User: The target is a molecular chaperone from Eubacteriales.

Target sequence: MCQGENIMEDNRREEKEALKVLTEYSPKLLKSMRNVMEELHGNRQPDTDEYLLSIIKGMNWEIQVLNGTMDYLNEIEQLIDKQAANALFVNFSKIYQKKDDEKLAEVFEKDMIPFFEKLEEVAKVKMN

Starting minibinder: EKAYILAELIDEEDEGETEEEKAEKKKKLLRLLKKVGKVKEAYLEAGEGGEAYAELEKNDDLKEFVEYLKEVLEKQQ

Computed backbone of the complex, before any changes:
Amino acid sequence: MCQGENIMEDNRREEKEALKVLTEYSPKLLKSMRNVMEELHGNRQPDTDEYLLSIIKGMNWEIQVLNGTMDYLNEIEQLIDKQAANALFVNFSKIYQKKDDEKLAEVFEKDMIPFFEKLEEVAKVKMN
Amino acid sequence: EKAYILAELIDEEDEGETEEEKAEKKKKLLRLLKKVGKVKEAYLEAGEGGEAYAELEKNDDLKEFVEYLKEVLEKQQ
């Protein structure tokens, strides 16, 4: 006999809670992106490459939260375009591997920061 | 073949999975991500590179997340 499990209701709670954790972290990730952008733009530090790796880890964590919540985020209307986001992530990966500081700073400014700012705003709406 | 640095968003293309199985996998992922986010907020803060690697090897939740991410990236080839 079923014990009254509500797996789908539990899943929605998990989605909202993960989005809340994302909104708590996201300001720090965005600040780090802006800081590393300045370092790449003519102010490289001895730890800039390690800083970049930490930022990449933070981005991947947020991307996995997005993976786990995207059906929910997009259930009423498409707030996040999966294929556009993937094109953006692929392009970042290619530019990062070229070790071209100027181009990487440009990708952060024009592509990555705006995307993660939008993700944070969507998450703030949907976590409630 | 290029190594992917950022994971791509996936399409949920596992054939044969029931909706219940998909929901359970999603729940497990979200629980892991919450644990990583809450415990390692300082680690996810950029700027402390060497200490971050040492802490990674000591924390079971972070190790599990790193292994999960590695699997995701390998599937992308």
């Amino acid at each position: 006999m079923c014990q009254g499990e509500n797996i789908m209701e539990d899943n929605r709670r998990e989605e909202k809670e993960a989005l809340k954790v994302l909104t708590e972290y996201s300001p720090k990730l965005l600040k780090s992106m802006r800081n590393v952008m300045e370092e790449l733009h003519g102010n490289r530090q001895p730890d800039t490459d390690e800083y970049l790796l930490s930022i990449i880890k933070g981005m991947n964590w947020e991307i996995q939260v997005l993976n786990g919540t995207m059906d929910y985020l997009n259930e009423i209307e498409q707030l996040i375009d999966k294929q556009a986001a993937n094109a953006l992530f692929v392009n970042f990966s290619k530019i990062y591997q070229k070790k071209d500081d100027e181009k990487l700073a440009e990708v952060f400014e024009k592509d990555m920061i705006p995307f993660f700012e939008k993700l944070e705003e969507v998450a703030k709406v949907k976590m409630n | 073949e290029k190594a992917y640095i950022l994971a791509e968003l996936i399409d949920e293309e596992d054939e044969g999975e029931t909706e219940e199985e998909k929901a359970e996998k999603k729940k497990k992922l979200l629980r892991l991500l919450k644990k990583v986010g809450k415990v390692k907020e300082a680690y996810l803060e950029a700027g402390e590179g060497g200490e971050a690697y040492a802490e990674l090897e000591k924390n079971d939740d972070l190790k599990e997340f790193v292994e999960y991410l590695k699997e995701v990236l390998e599937k992308q080839q």

All structures and binding outcomes here come from computed models, not measurements.

What affinity change is expected from swapping binder Lys40 to Ile and Gly47 to Arg?

Model: A predicted increase, so this variant becomes the parent. Neither position had a steady contact. Now Ile40 lies against target Tyr25 and Trp61, while Arg47 meets Tyr51 and forms salt bridges with Glu39 and Asp47. Both suit their surroundings, so either could be responsible.

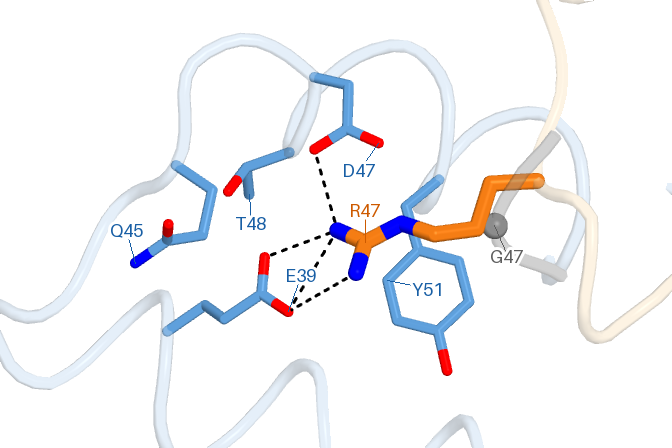
Binder Gly47 to Arg near target Glu39, Asp47 and Tyr51, with old side chains gray, new ones orange and the target blue. Here and below, any dashes link polar atoms that lie close in one sampled model; only those that persist from model to model count as bonds in the text.

User: Would Leu62 to Asp with Leu69 to His make the binder better?

Model: Probably not; it looks far worse. Asp62 gains a salt bridge to target Lys57, and His69 adds a hydrogen bond to Asn60. Those gains don't explain the decline; losing two leucines may destabilize the binder's third helix.

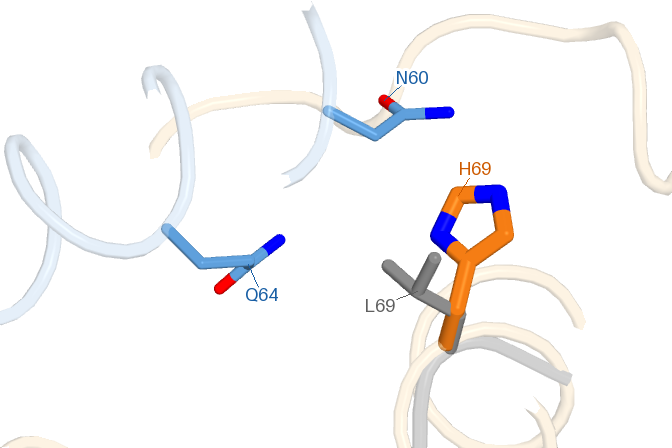
Binder Leu69 to His beside target Asn60 and Gln64.

User: Should I expect Leu9 to Phe with Leu44 to Met to boost binding?

Model: No, expect a decline. Phe9 keeps leucine's contacts, including target Leu66, Met70 and Phe89, but neighboring binder Ile10 loses its backbone bond to Asn67, perhaps through crowding. Met44 trades target Leu29 for Ile55 and Gly58.

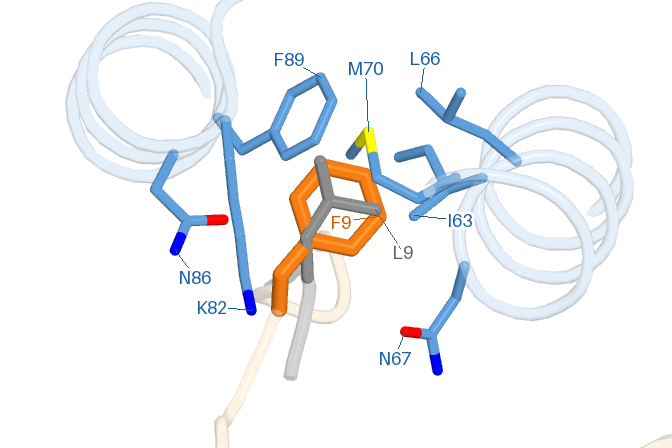
Binder Leu9 to Phe among target Leu66, Met70 and Phe89.

User: How do Arg31 to Lys, Gly37 to Ala and Tyr43 to Leu affect predicted binding?

Model: Positively, and all three carry forward. Ala37 rests on target Trp61, which glycine only grazed, and Leu43 picks up Ser54. Lys31 touches Glu14 without arginine's salt bridge. Better packing and a steadier helix may outweigh that loss.

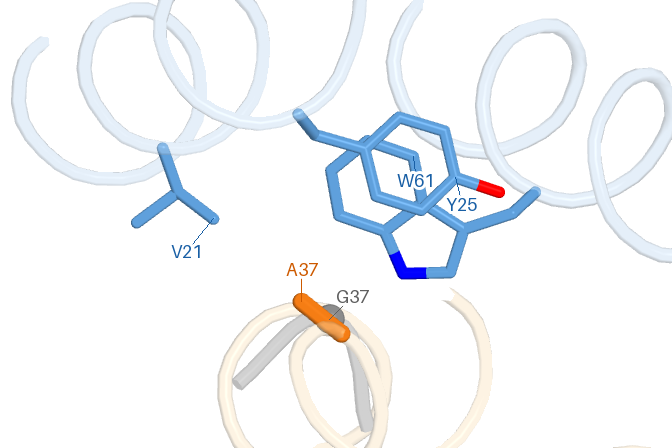
Binder Gly37 to Ala near target Val21, Tyr25 and Trp61.

User: True or false: Ile10 to Gln, Leu33 to Met and Arg47 to Tyr strengthen predicted binding.

Model: False; modelled binding weakens. Gln10 and Met33 preserve their contacts. Tyr47 lies along the surface but gives up the salt bridges to target Glu39 and Asp47, making lost charge the likeliest cause.

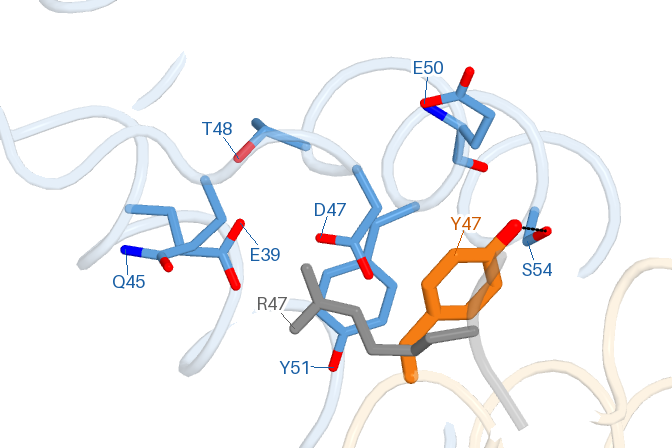
Binder Arg47 to Tyr near target Glu39, Asp47, Glu50 and Tyr51.

User: What is the expected affinity change for Leu6 to Met with Ile40 to Glu?

Model: None to speak of, so the parent stays. Met6 loses target Ile63 but still fills the hydrophobic site at Met59, Phe89 and Phe92. Glu40 keeps Tyr25 and exchanges Trp61 for Lys57, suggesting this position tolerates a charge.

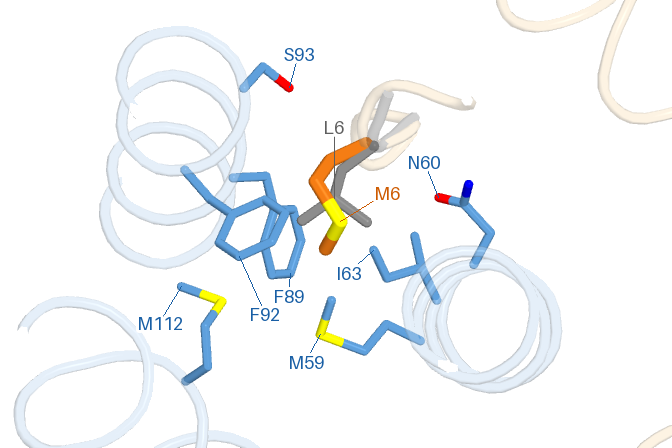
Binder Leu6 to Met among target Met59, Ile63, Phe89 and Phe92.

User: Would Ile5 to Leu with Glu41 to Met improve the binder?

Model: Probably not; it looks unchanged. Leu5 retains the backbone bond to target Asn60 and adds a contact with Gln97. Met41 touches Tyr25 and Lys28, just as glutamate did.

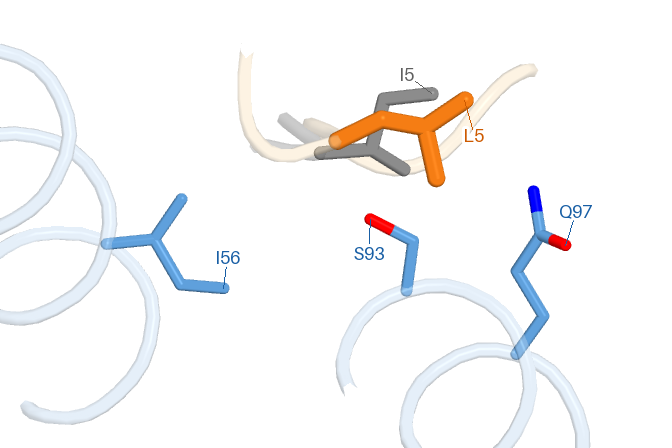
Binder Ile5 to Leu near target Ser93 and Gln97.

User: Should I expect a boost from Ile5 to Gly, Ala7 to Val and Glu12 to Phe?

Model: Yes, a boost is likely, and this becomes the parent. Gly5 gives up target Ser93, but it and Val7 keep their backbone bonds to Asn60. Phe12 settles against Asn67 and removes a negative charge near target Asp71. Relieved repulsion may help, though no swap is tested alone.

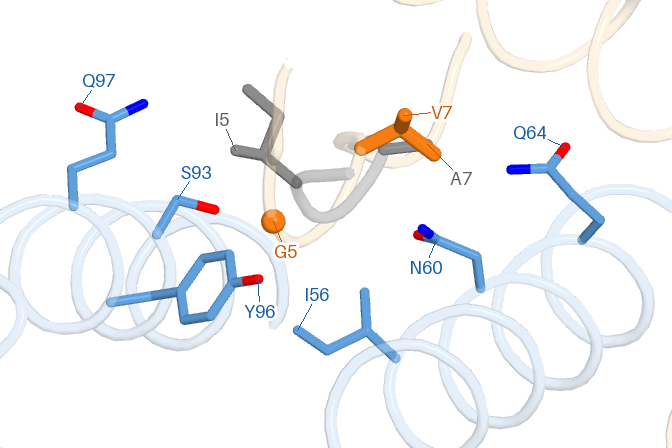
Binder Ile5 to Gly and Ala7 to Val around target Asn60, Gln64 and Ser93.

User: What's the predicted effect of Tyr4 to Asn with Tyr53 to Lys?

Model: Negative. Position 4 has little contact either way. Tyr53 lay against target Asp47 and Glu50 and hydrogen-bonded to Asp47, whereas lysine bonds only to Glu50's backbone. That thinner contact may be the cost.

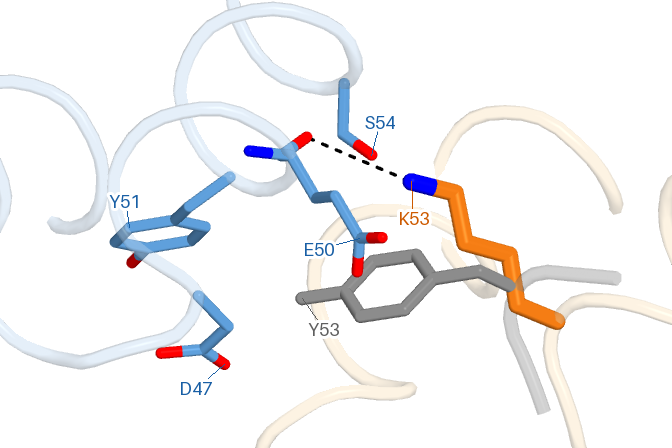
Binder Tyr53 to Lys beside target Asp47 and Glu50.

User: True or false: Val36 to Leu, Leu44 to Arg and Tyr53 to His tighten modelled binding.

Model: False; it is predicted to be much weaker. Leu36 sits more firmly on target Trp61, but His53 loses tyrosine's contacts. Arg44 gains hydrogen bonds to Lys28's backbone and Ser32 while leaving Ser54 and Ile55. A positive charge plausibly fits poorly in this largely hydrophobic spot beside a lysine.

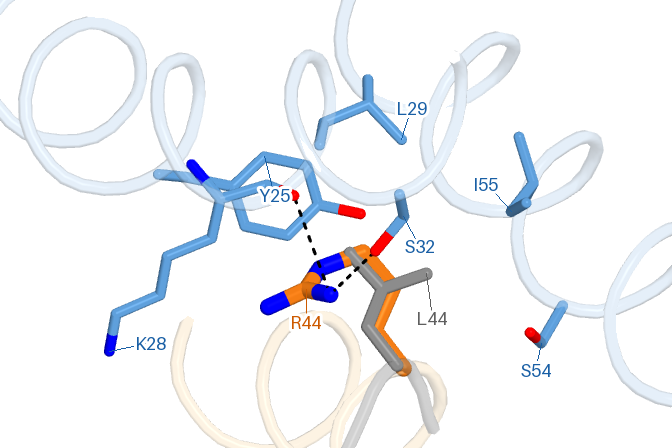
Binder Leu44 to Arg among target Tyr25, Lys28, Leu29 and Ser32.

User: What affinity change is expected for Tyr4 to Asn with Ala23 to Lys?

Model: Essentially none. Asn4 only brushes the target. Position 23 gains a backbone bond to target Asn11, while binder Lys34 loses its salt bridge to Glu14. Asn4 seems tolerated, which points to Lys53 in the earlier decline.

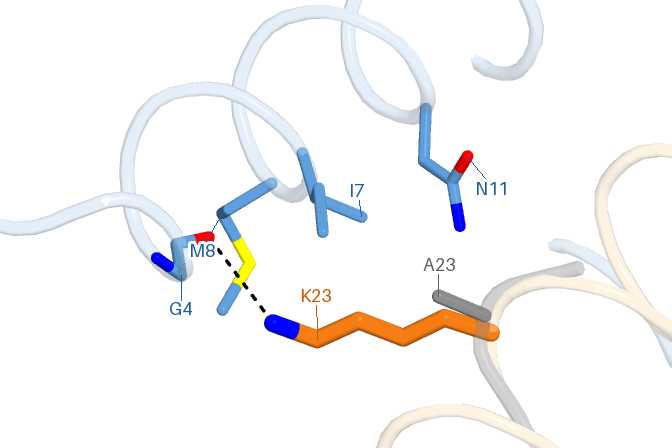
Binder Ala23 to Lys near target Asn11.

User: Would Tyr4 to Glu, Ile10 to Leu and Lys26 to Met make a better binder?

Model: Probably not; it looks much worse. Glu4 makes little contact, and Leu10 loses the backbone bonds to target Asn67 and Lys82. Met26 touches Gly68 but cannot replace lysine's salt bridge to Asp71. Either loss could matter.

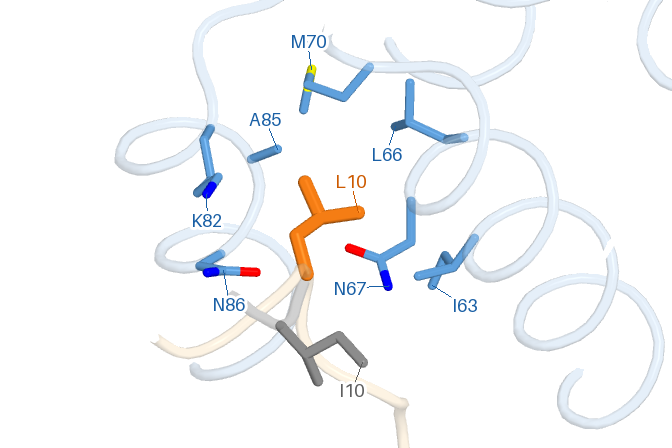
Binder Ile10 to Leu near target Asn67 and Lys82.

User: Should I expect Leu6 to Arg, Asp11 to Ile and Leu33 to Trp to boost binding?

Model: No, expect a steep decline. Arg6 abandons the site at target Met59, Phe89 and Phe92, which is ill suited to charge. Ile11 moves into Leu9's site, and Trp33 reaches past Trp61 toward Leu22 and Tyr25. The binder shifts and its loop loses the backbone bonds to Asn60, so the new contacts may simply reflect displacement.

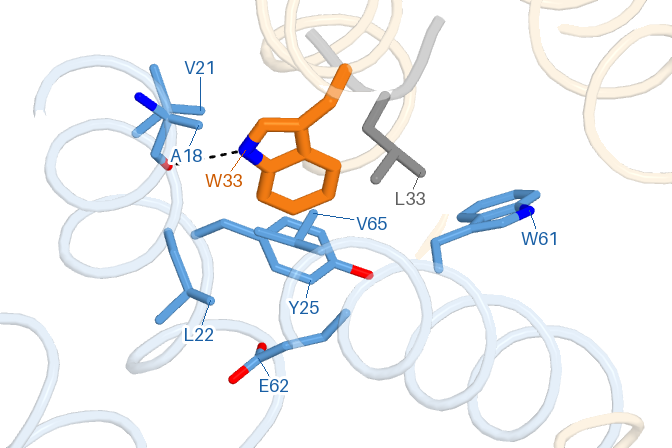
Binder Leu33 to Trp among target Leu22, Tyr25, Trp61 and Val65.

User: What's the predicted effect of Val7 to Thr, Ile10 to Met and Ala37 to Leu?

Model: Neutral. Thr7 adds hydrogen bonds to target Asn60 and Gln64, and Leu37 extends from Trp61 to Val21 and Tyr25. Met10 keeps the backbone bond to Asn67 but drops the one to Lys82. Gains and losses may cancel.

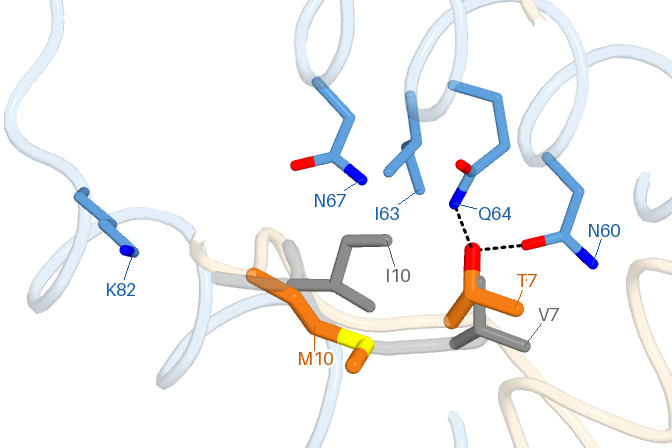
Binder Val7 to Thr and Ile10 to Met along target Asn60, Gln64, Asn67 and Lys82.

User: True or false: Val7 to Ile, Leu30 to Asn and Lys31 to His strengthen predicted binding.

Model: False; modelled binding falls sharply. The loop seems to slip, with Ile7 losing its bond to target Asn60 and displacing binder Leu6 from Met59 and Phe89. Asn30 bonds to Gly68's backbone but loses Glu15 and Thr69, and His31 drifts from Glu14.

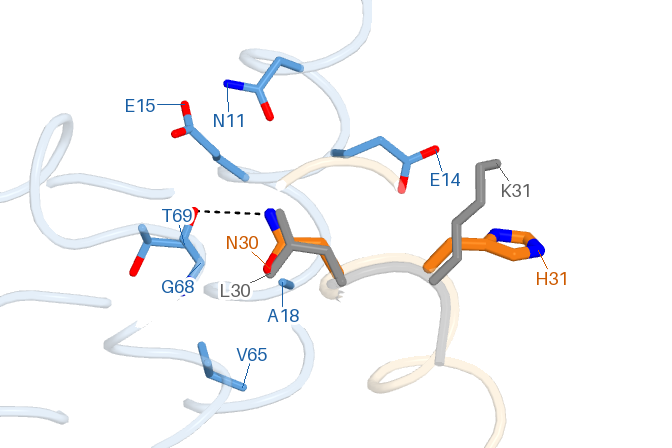
Binder Leu30 to Asn and Lys31 to His near target Glu14, Glu15 and Gly68.

User: What is the expected affinity change for Ile10 to Thr, Ile40 to Leu and Tyr53 to Arg?

Model: None to speak of. Thr10 loses target Lys82 but adds a hydrogen bond to Asn67, and Leu40 matches isoleucine's contacts. Arg53 forms salt bridges with Asp47 and Glu50, which lysine did not, perhaps making up for the lost ring.

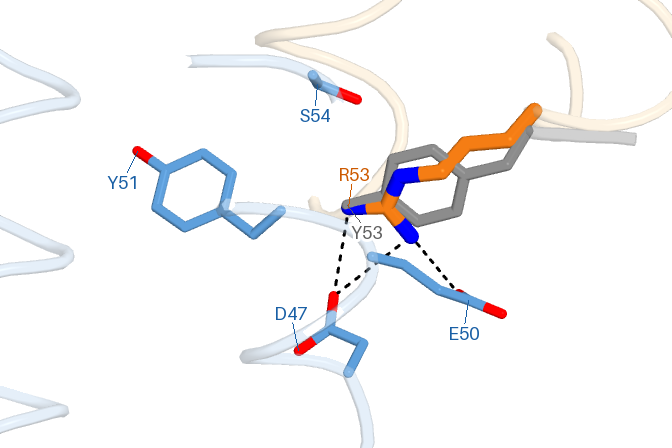
Binder Tyr53 to Arg beside target Asp47 and Glu50.

User: Would Val7 to Pro, Leu30 to Val and Tyr53 to Phe improve the binder?

Model: Probably not; it looks far worse. Pro7, which has no backbone NH, loses the bond to target Asn60. The shorter Val30 reaches only Glu14, and Phe53 lacks the hydroxyl that bonded to Asp47. Any of these could contribute.

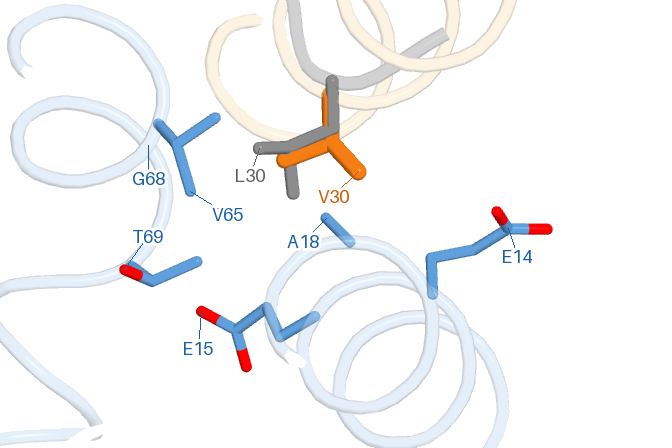
Binder Leu30 to Val near target Glu14, Glu15, Gly68 and Thr69.

User: Which design comes out best?

Model: The current parent, which carries Gly5, Val7, Phe12, Lys31, Ala37, Ile40, Leu43 and Arg47. It has a confidently modelled interface and is predicted to bind far better than the start.

Its sequence: EKAYGLVELIDFEDEGETEEEKAEKKKKLLKLLKKVAKVIEALLEAREGGEAYAELEKNDDLKEFVEYLKEVLEKQQ

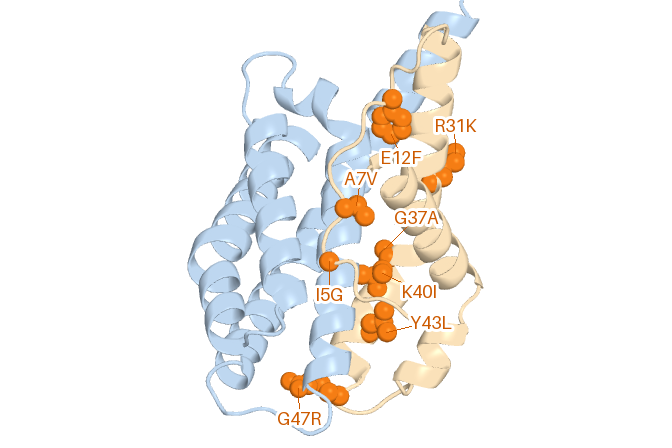
The final complex, with the target pale blue, the binder pale orange and changed side chains as orange spheres.

User: What does this target want from a binder?

Model: With the caveat that swaps always come in groups, the predictions favor a loop held by backbone bonds to target Asn60, Asn67, Asn86 and Ser93. Binder Leu6 and Leu9 fill hydrophobic sites on either side of target Phe89, and methionine seems acceptable at 6.

On the first helix, they favor leucines at 30, 33 and 44, with Ala37 and Ile40 against target Trp61. Binder Lys26, Lys34 and Arg47 meet acidic patches, and position 53 suits tyrosine or arginine beside target Asp47 and Glu50.

They argue against charge at 6 or 44, proline at 7, shorter side chains at 30, and polar replacements for Leu62 and Leu69 together. Above all, avoid swaps that dislodge the loop, even if they add contacts elsewhere.